A minibinder against ribosome-binding factor A

The surface we are looking at belongs to ribosome-binding factor A from an Acidobacteriota bacterium. It runs from a stretch of beta sheet and its loops onto helices near the end of the chain, mixing exposed hydrophobic side chains with polar and acidic ones. A 94-residue helical minibinder covers it, mainly with helix 1, supported by helices 2 and 4.

Target sequence: MVQFRRERLGDQLRVEIADLIQQAVRDPRVGFVTVTEVRMSPDLKHARVYVSILGDEEQTAESFAALQGSRGFLKSQIGHRLKLRYVPQLRFVLDETLDKSARIESLLKETYGEK

Starting binder: DSSRRLIRIIKLQIKDLFLFYYRLLENGVDKSEAIKIVANYFKQLLRSVFGGRMSDEQIEKLVEEFVETLKENNKDGIEEAAVEFLKLIIKVLQ

The structures and changes in binding are all computed, and none is confirmed by measurement. Every mutation is in the binder, and each mutant is built on and compared with the best design so far, the template.

1. In the L19N/V83A/L86Y/K91A mutant, predicted recognition of the target is about the same. On helix 4, the binder's Val83 and Leu86 rest against target Tyr112, and neither replacement keeps that contact. Positions 19 and 91 hardly reach the target to begin with. This suggests that packing around Tyr112 contributes little. The starting design remains the template.

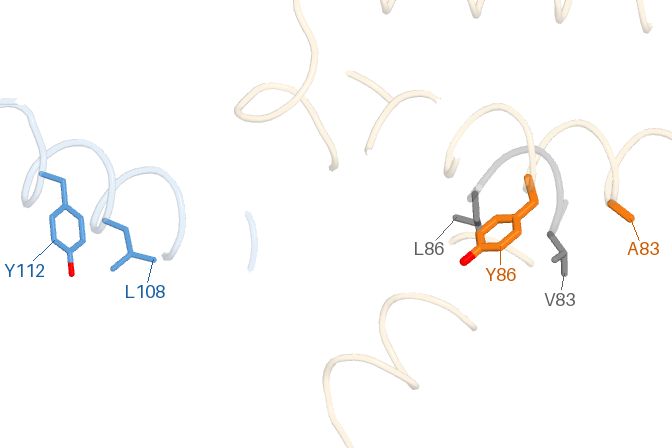
L86Y and V83A near target Leu108 and Tyr112, with old side chains gray, new ones orange and target residues blue. Throughout, dashed lines are the polar contacts of just the one model drawn; the description keeps to bonds found in a majority of the models.

2. The L6R/I9Y/R23N/Y41S mutant may well bind far less tightly than the template. No reliable complex emerges, so we can only reason from the old contacts. The binder's Leu6 and Ile9 share target Thr97 and Leu98, while its Tyr41 covers target Phe32 and Leu54. Adding charge and bulk at one hydrophobic patch while uncovering the other is a plausible cause, and we discard the set.

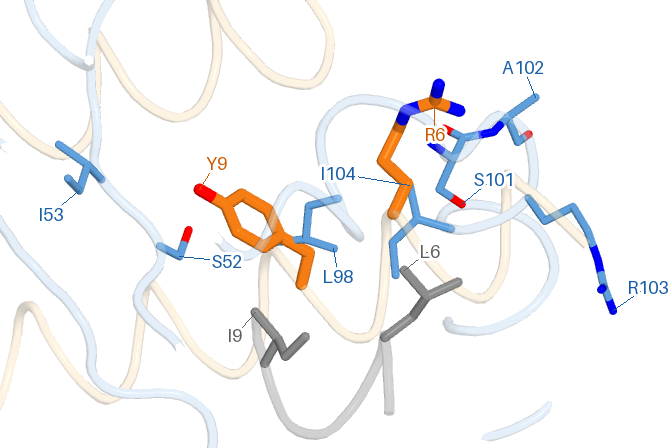
I9Y and L6R overlaid on the template's pose, near target Ser52, Leu98 and Ile104.

3. Here D1S/L6F/I9V/L19R raises predicted binding. On helix 1, Phe6 keeps leucine's contacts with target Thr97, Leu98 and Leu107 and now reaches Ile104. One turn along, the binder's Val9 meets target Thr36, Thr97 and Leu98, just as isoleucine does. Positions 1 and 19 stay peripheral. The ring may fill this nonpolar patch better, though its contribution is not isolated. This mutant becomes the template.

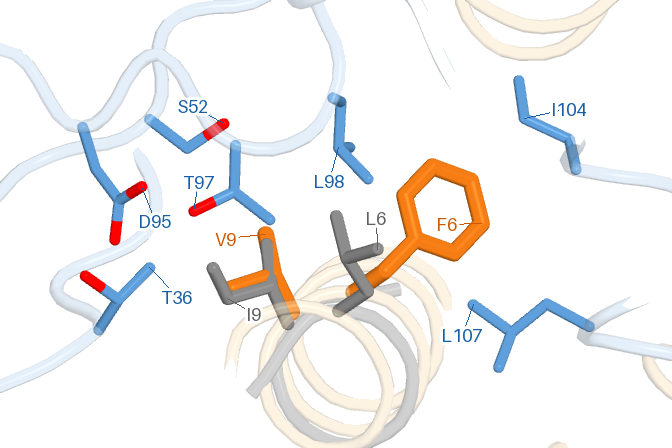
L6F and I9V among target Thr36, Thr97, Leu98, Ile104 and Leu107.

4. Next comes S2E/S3A/R23V/S48Q, which seems to help binding in the model. On helix 2, where serine only grazes target Leu54, the longer Gln48 hydrogen-bonds to the backbone of target Gly55. The binder's Val23 gives up arginine's hydrogen bond to target Gln22 but still lies against Gln22 and Gln23. Its Ala3 stays on target Leu107, and Glu2 makes no lasting contact. The new backbone bond may contribute, and all four mutations enter the template.

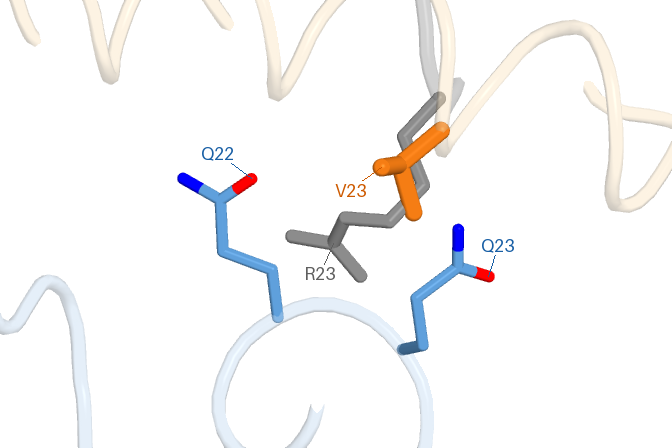
R23V beside target Gln22 and Gln23.

5. Relative to the template, V23Y/Q44F/I90N/L93W makes the predicted interaction weaker. The binder's Tyr23 gains a hydrogen bond to target Arg26, and its Phe44 spreads over target Leu54, Gly55 and Asp56. But the neighboring binder Gln48 loses its bond to Gly55. On helix 4, Asn90 leaves target Tyr112 and Trp93 leaves target Leu108. The new contacts apparently fail to repay those displaced, so the template stays.

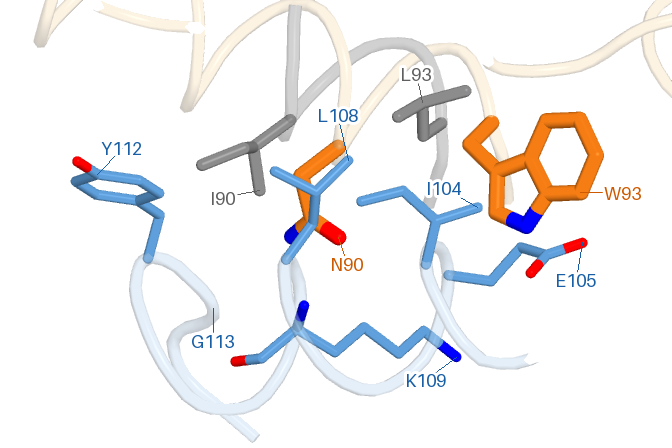
I90N and L93W facing target Glu105, Leu108, Lys109 and Tyr112.

6. In the R5N/V9Y/I10V/I90M mutant, predicted recognition is far poorer. The binder's Arg5 forms salt bridges with target Glu37 and Asp95 and a hydrogen bond to Thr97; short, neutral asparagine keeps none of these. Tyr9 does hydrogen-bond to target Glu37, but the binder's Arg8 loses the backbone of target Thr36, and its Val10 scarcely reaches target Leu98. Losing the charge pairing is a likely part of the cost. We keep the template.

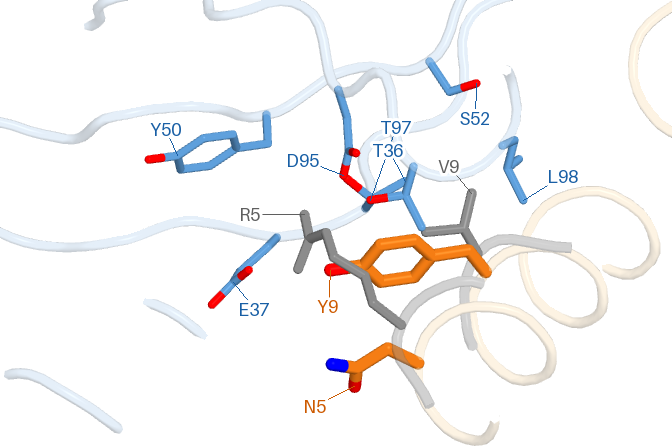
V9Y and R5N near target Thr36, Glu37, Asp95 and Thr97.

7. The R4H/F6I/V9Y/L17F mutant is expected to bind much less tightly than the template. The binder's Ile6 meets only target Ser101, abandoning Thr97, Leu98 and Ile104. Its Tyr9 hydrogen-bonds to target Asp95 but also leaves Leu98, and Phe17 adds target Leu54. Every mutant carrying Tyr9 has fared badly, perhaps because the ring is too large for helix 1 to seat properly. We discard this one too.

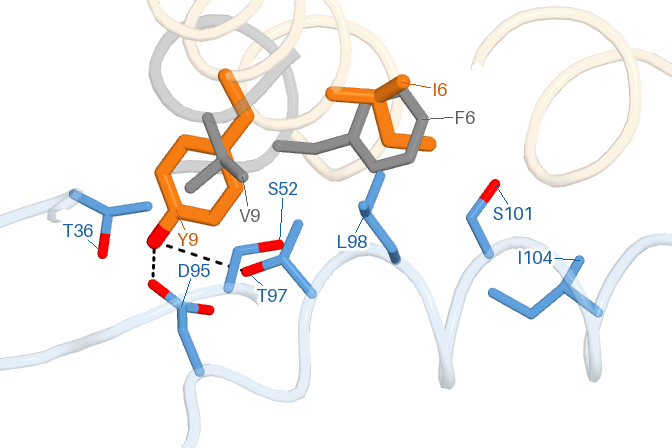
V9Y and F6I near target Asp95, Thr97, Leu98 and Ser101.

8. Here I7L/V9A/L12Q/E26K sharply lowers predicted binding. The binder's Ala9 keeps target Leu98 but cannot reach Thr36 or Thr97, and its Gln12 loses leucine's contact with Thr36. The binder's arginines suffer as well: Arg5 lets go of target Asp95 and Thr97, and Arg8 of the Thr36 backbone. Nonpolar packing around Thr36 may hold these polar contacts in register. The template stands.

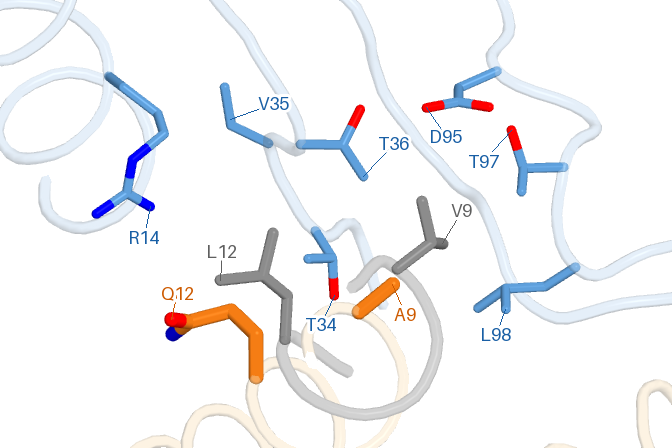
V9A and L12Q near target Arg14, Thr36, Thr97 and Leu98.

9. The combination A3F/F6K/I7V/K87L seems to hurt binding in the model. The binder's Lys6 lies along target Thr97, Leu98 and Leu107 but misses Ile104. Its Val7 and Leu87 both gain target Tyr112, while its Gln13 and Val49 lose target Leu98. Lysine's carbon chain may partly imitate a hydrophobic residue, yet it brings a charge to a patch with no evident partner. Nothing carries forward.

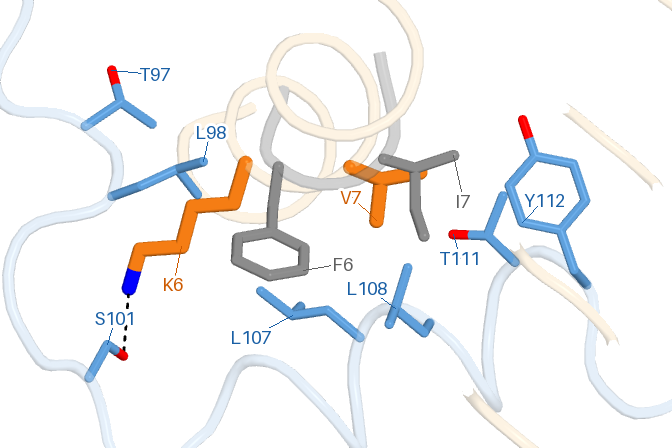
F6K and I7V beside target Thr97, Leu98, Leu107 and Tyr112.

10. Relative to the template, R4E/I7K/Q13F/F20Y makes the predicted interaction much weaker, and the model cannot place the binder with confidence. In the template, Gln13 hydrogen-bonds to target Ser52 while lying against Thr34 and Leu98. Phenylalanine cannot make that bond and may crowd the sheet. Lys7 also puts a charge where isoleucine meets target Thr111. Either could matter, and the template stays.

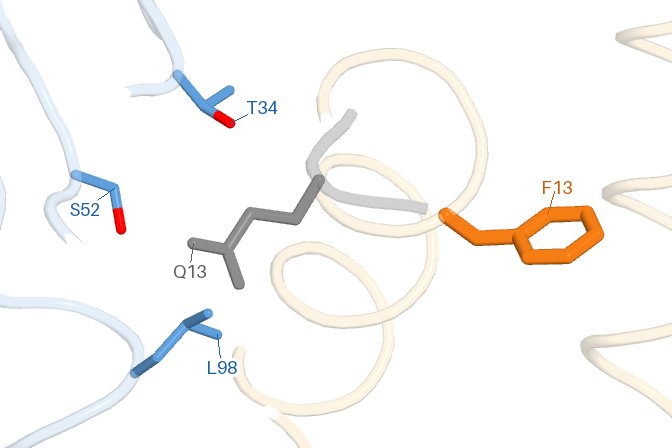
Q13F overlaid on the template's pose, near target Thr34, Ser52 and Leu98.

11. In the F6Y/R19E/R53K/I90V mutant, predicted recognition is poorer. The binder's Tyr6 keeps target Thr97 and Ile104 and touches Leu107, but loses Leu98, as does its Gln13. The added hydroxyl may shift the ring off that leucine. A new salt bridge from the binder's loop residue Lys53 to target Glu105 is not enough to rescue the set, so we keep the template.

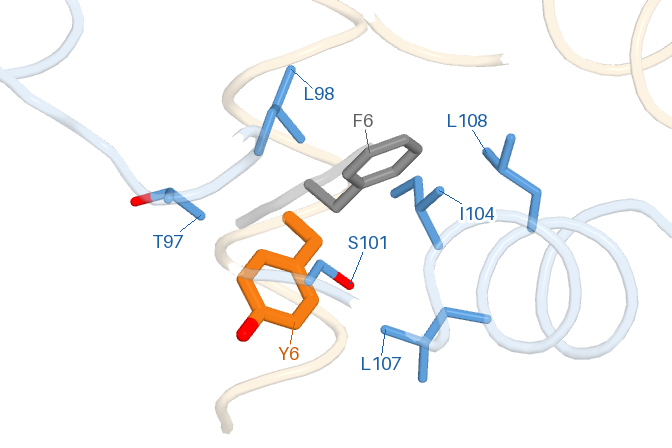
F6Y among target Thr97, Leu98, Ile104 and Leu107.

12. The R19Q/F20Y/Y41L/K87N mutant may well bind about as tightly as the template. The binder's Leu41 covers target Phe32 and Leu54 as tyrosine does, and its Tyr20 retains target Gln22 and Phe32. Positions 19 and 87 remain marginal. Position 41 thus seems to need hydrophobic cover without requiring a ring, and F20Y looks an unlikely culprit in mutant 10. With no gain, the template stays.

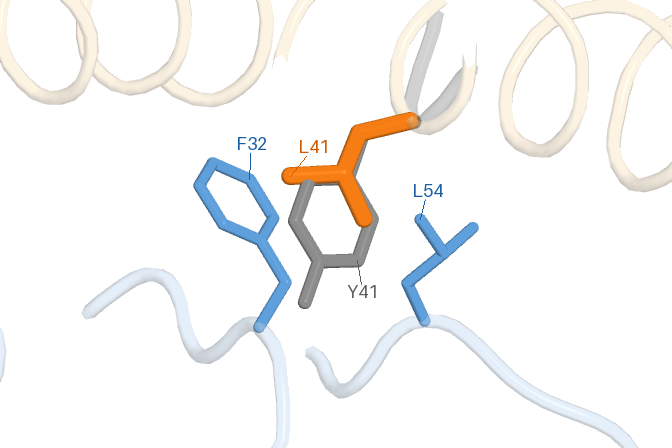
Y41L against target Phe32 and Leu54.

13. Here F6K/I10V/D16L/F50H greatly lowers predicted binding, leaving no dependable complex. In the template, Phe6, Ile10 and Phe50 together cover target Leu98 and Ile104, and Asp16 hydrogen-bonds to target Thr34. The mutations thin the nonpolar cover and remove that side-chain bond. Lys6 still permits a complex in mutant 9, so the other changes probably add to the damage. We discard them all.

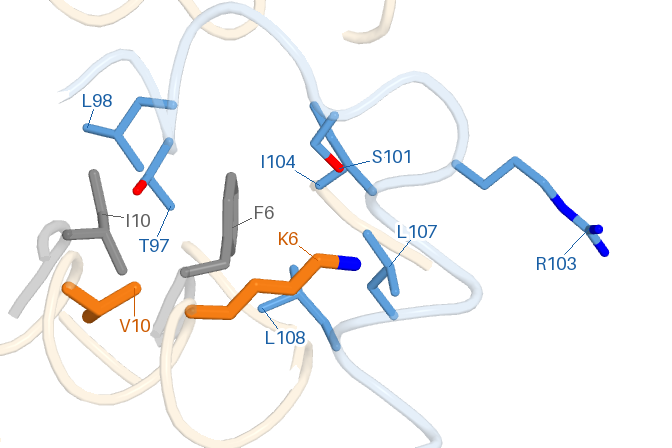
F6K and I10V overlaid on the template's pose, near target Thr97, Leu98 and Ile104.

14. The set D16R/L17W/Y41W/L45F seems to hurt binding badly in the model, which finds no trustworthy arrangement. All four template residues sit against target Phe32, Leu54 or both, and each becomes larger. Crowding is a reasonable guess, compounded by replacing the binder aspartate that bonds to target Thr34 with a long, positive side chain. The template stands.

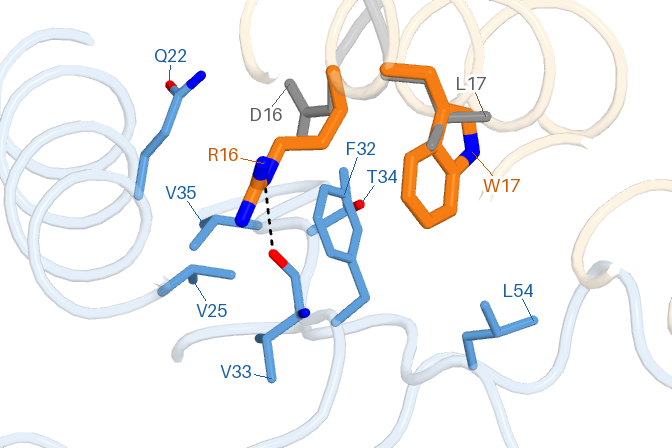
D16R and L17W near target Gln22, Phe32, Thr34 and Leu54.

15. Relative to the template, F6I/L17A/E26K/Q48M makes the predicted interaction far weaker. This time the binder's Ile6 keeps target Thr97, Leu98 and Ile104, so its contacts do not explain the drop. However, Ala17 no longer reaches target Phe32, and Met48 touches target Gly55 without glutamine's hydrogen bond. Those losses may outweigh a new bond from the binder's Lys26 to target Gln23. Nothing is kept.

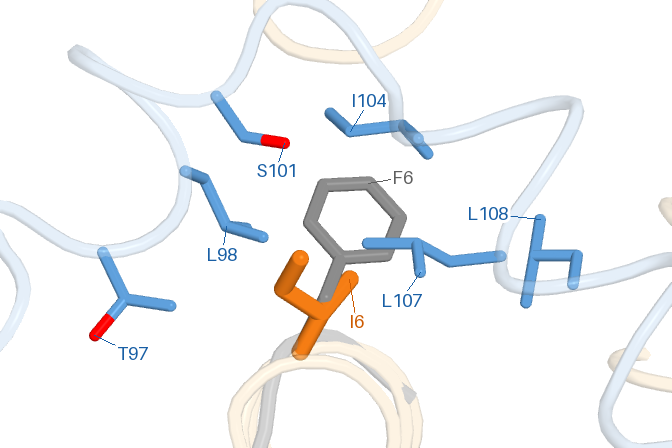
F6I beside target Thr97, Leu98, Ile104 and Leu107.

16. In the R5E/F6Q/D16I/V49D mutant, predicted recognition is much poorer, with no well-defined complex. The binder's Glu5 would face target Glu37 and Asp95, turning attraction into repulsion. Its Gln6 and Asp49 would put polar groups on target Leu98, and its Ile16 has no side-chain group to bond with target Thr34. We cannot apportion the loss, and the template stays.

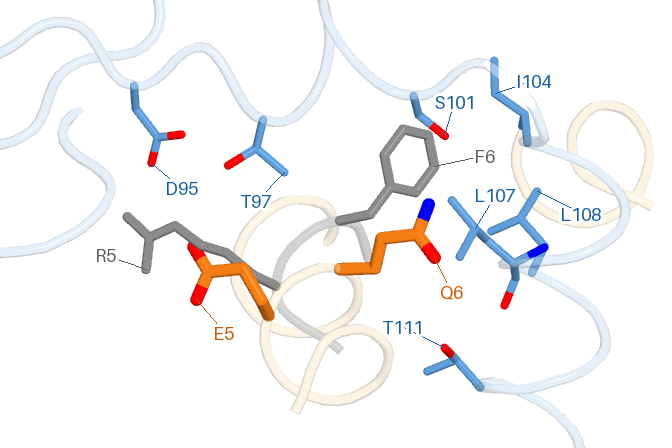
F6Q and R5E overlaid on the template's pose, near target Asp95, Thr97 and Ile104.

17. The L12D/V23I/I90V/L93R mutant is expected to bind far less tightly than the template. The binder's Asp12 forms a salt bridge with target Arg14, and its Arg93 forms one with target Glu105, but the leucines' packing on target Thr36 and Leu108 goes. The binder's Ile10 also loses target Leu98, and its Arg5 the bond to Thr97. Exposed charge pairs seem a poor trade for that packing, and we keep the template.

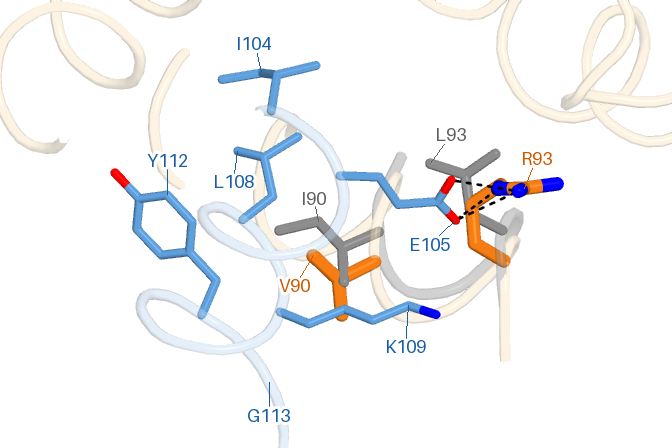
I90V and L93R facing target Glu105, Leu108 and Lys109.

18. Here Q13S/R19N/V23Q/L45Y markedly lowers predicted binding. The binder's Ser13 hydrogen-bonds to target Thr34 but loses Ser52 and Leu98, which the longer glutamine reaches. Its Tyr45 gains target Leu98 and its Gln23 bonds to the backbone of target Gln22, while its Asp16 and Phe20 lose some packing. Shortening position 13 may unsettle helix 1 on the sheet. The set is discarded.

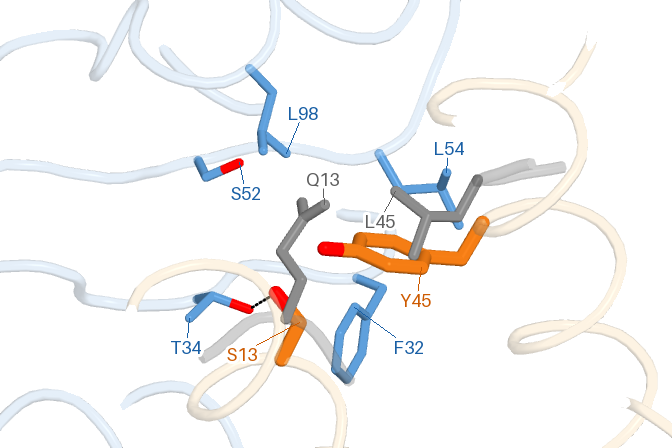
Q13S and L45Y near target Thr34, Ser52, Leu54 and Leu98.

The best design overall is mutant 4, carrying D1S/S2E/S3A/L6F/I9V/L19R/R23V/S48Q. Its modelled interface is confident, and it is predicted to bind far better than the starting design.

Final binder: SEARRFIRVIKLQIKDLFRFYYVLLENGVDKSEAIKIVANYFKQLLRQVFGGRMSDEQIEKLVEEFVETLKENNKDGIEEAAVEFLKLIIKVLQ

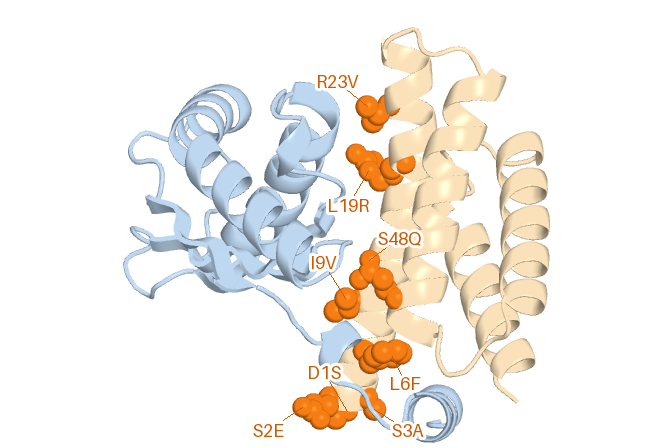
The whole final complex, with the target pale blue, the binder pale orange and side chains that differ from the start as orange spheres.

So what does this target want? Because the mutations come in groups, each preference is an inference. The predictions favor close hydrophobic cover of target Thr36, Thr97, Leu98 and Ile104, supplied by the binder's Phe6, a compact branched Val9, Ile10 and Leu12, with Val49 and Phe50 alongside. Target Phe32 and Leu54 call for a second nonpolar cluster at binder positions 17, 20, 41 and 45, where Leu41 and Tyr20 are tolerated.

Around this packing, the predictions favor binder Arg5 facing target Glu37 and Asp95, Arg8 on the Thr36 backbone, Gln13 reaching Ser52, Asp16 on Thr34 and Gln48 on the Gly55 backbone. Binder position 19 and the helix 4 contacts with target Tyr112 appear more forgiving. The predictions argue against polar or charged residues at binder position 6, tyrosine or alanine at position 9, enlarging several residues around target Phe32 at once, and giving up hydrophobic packing for a new salt bridge.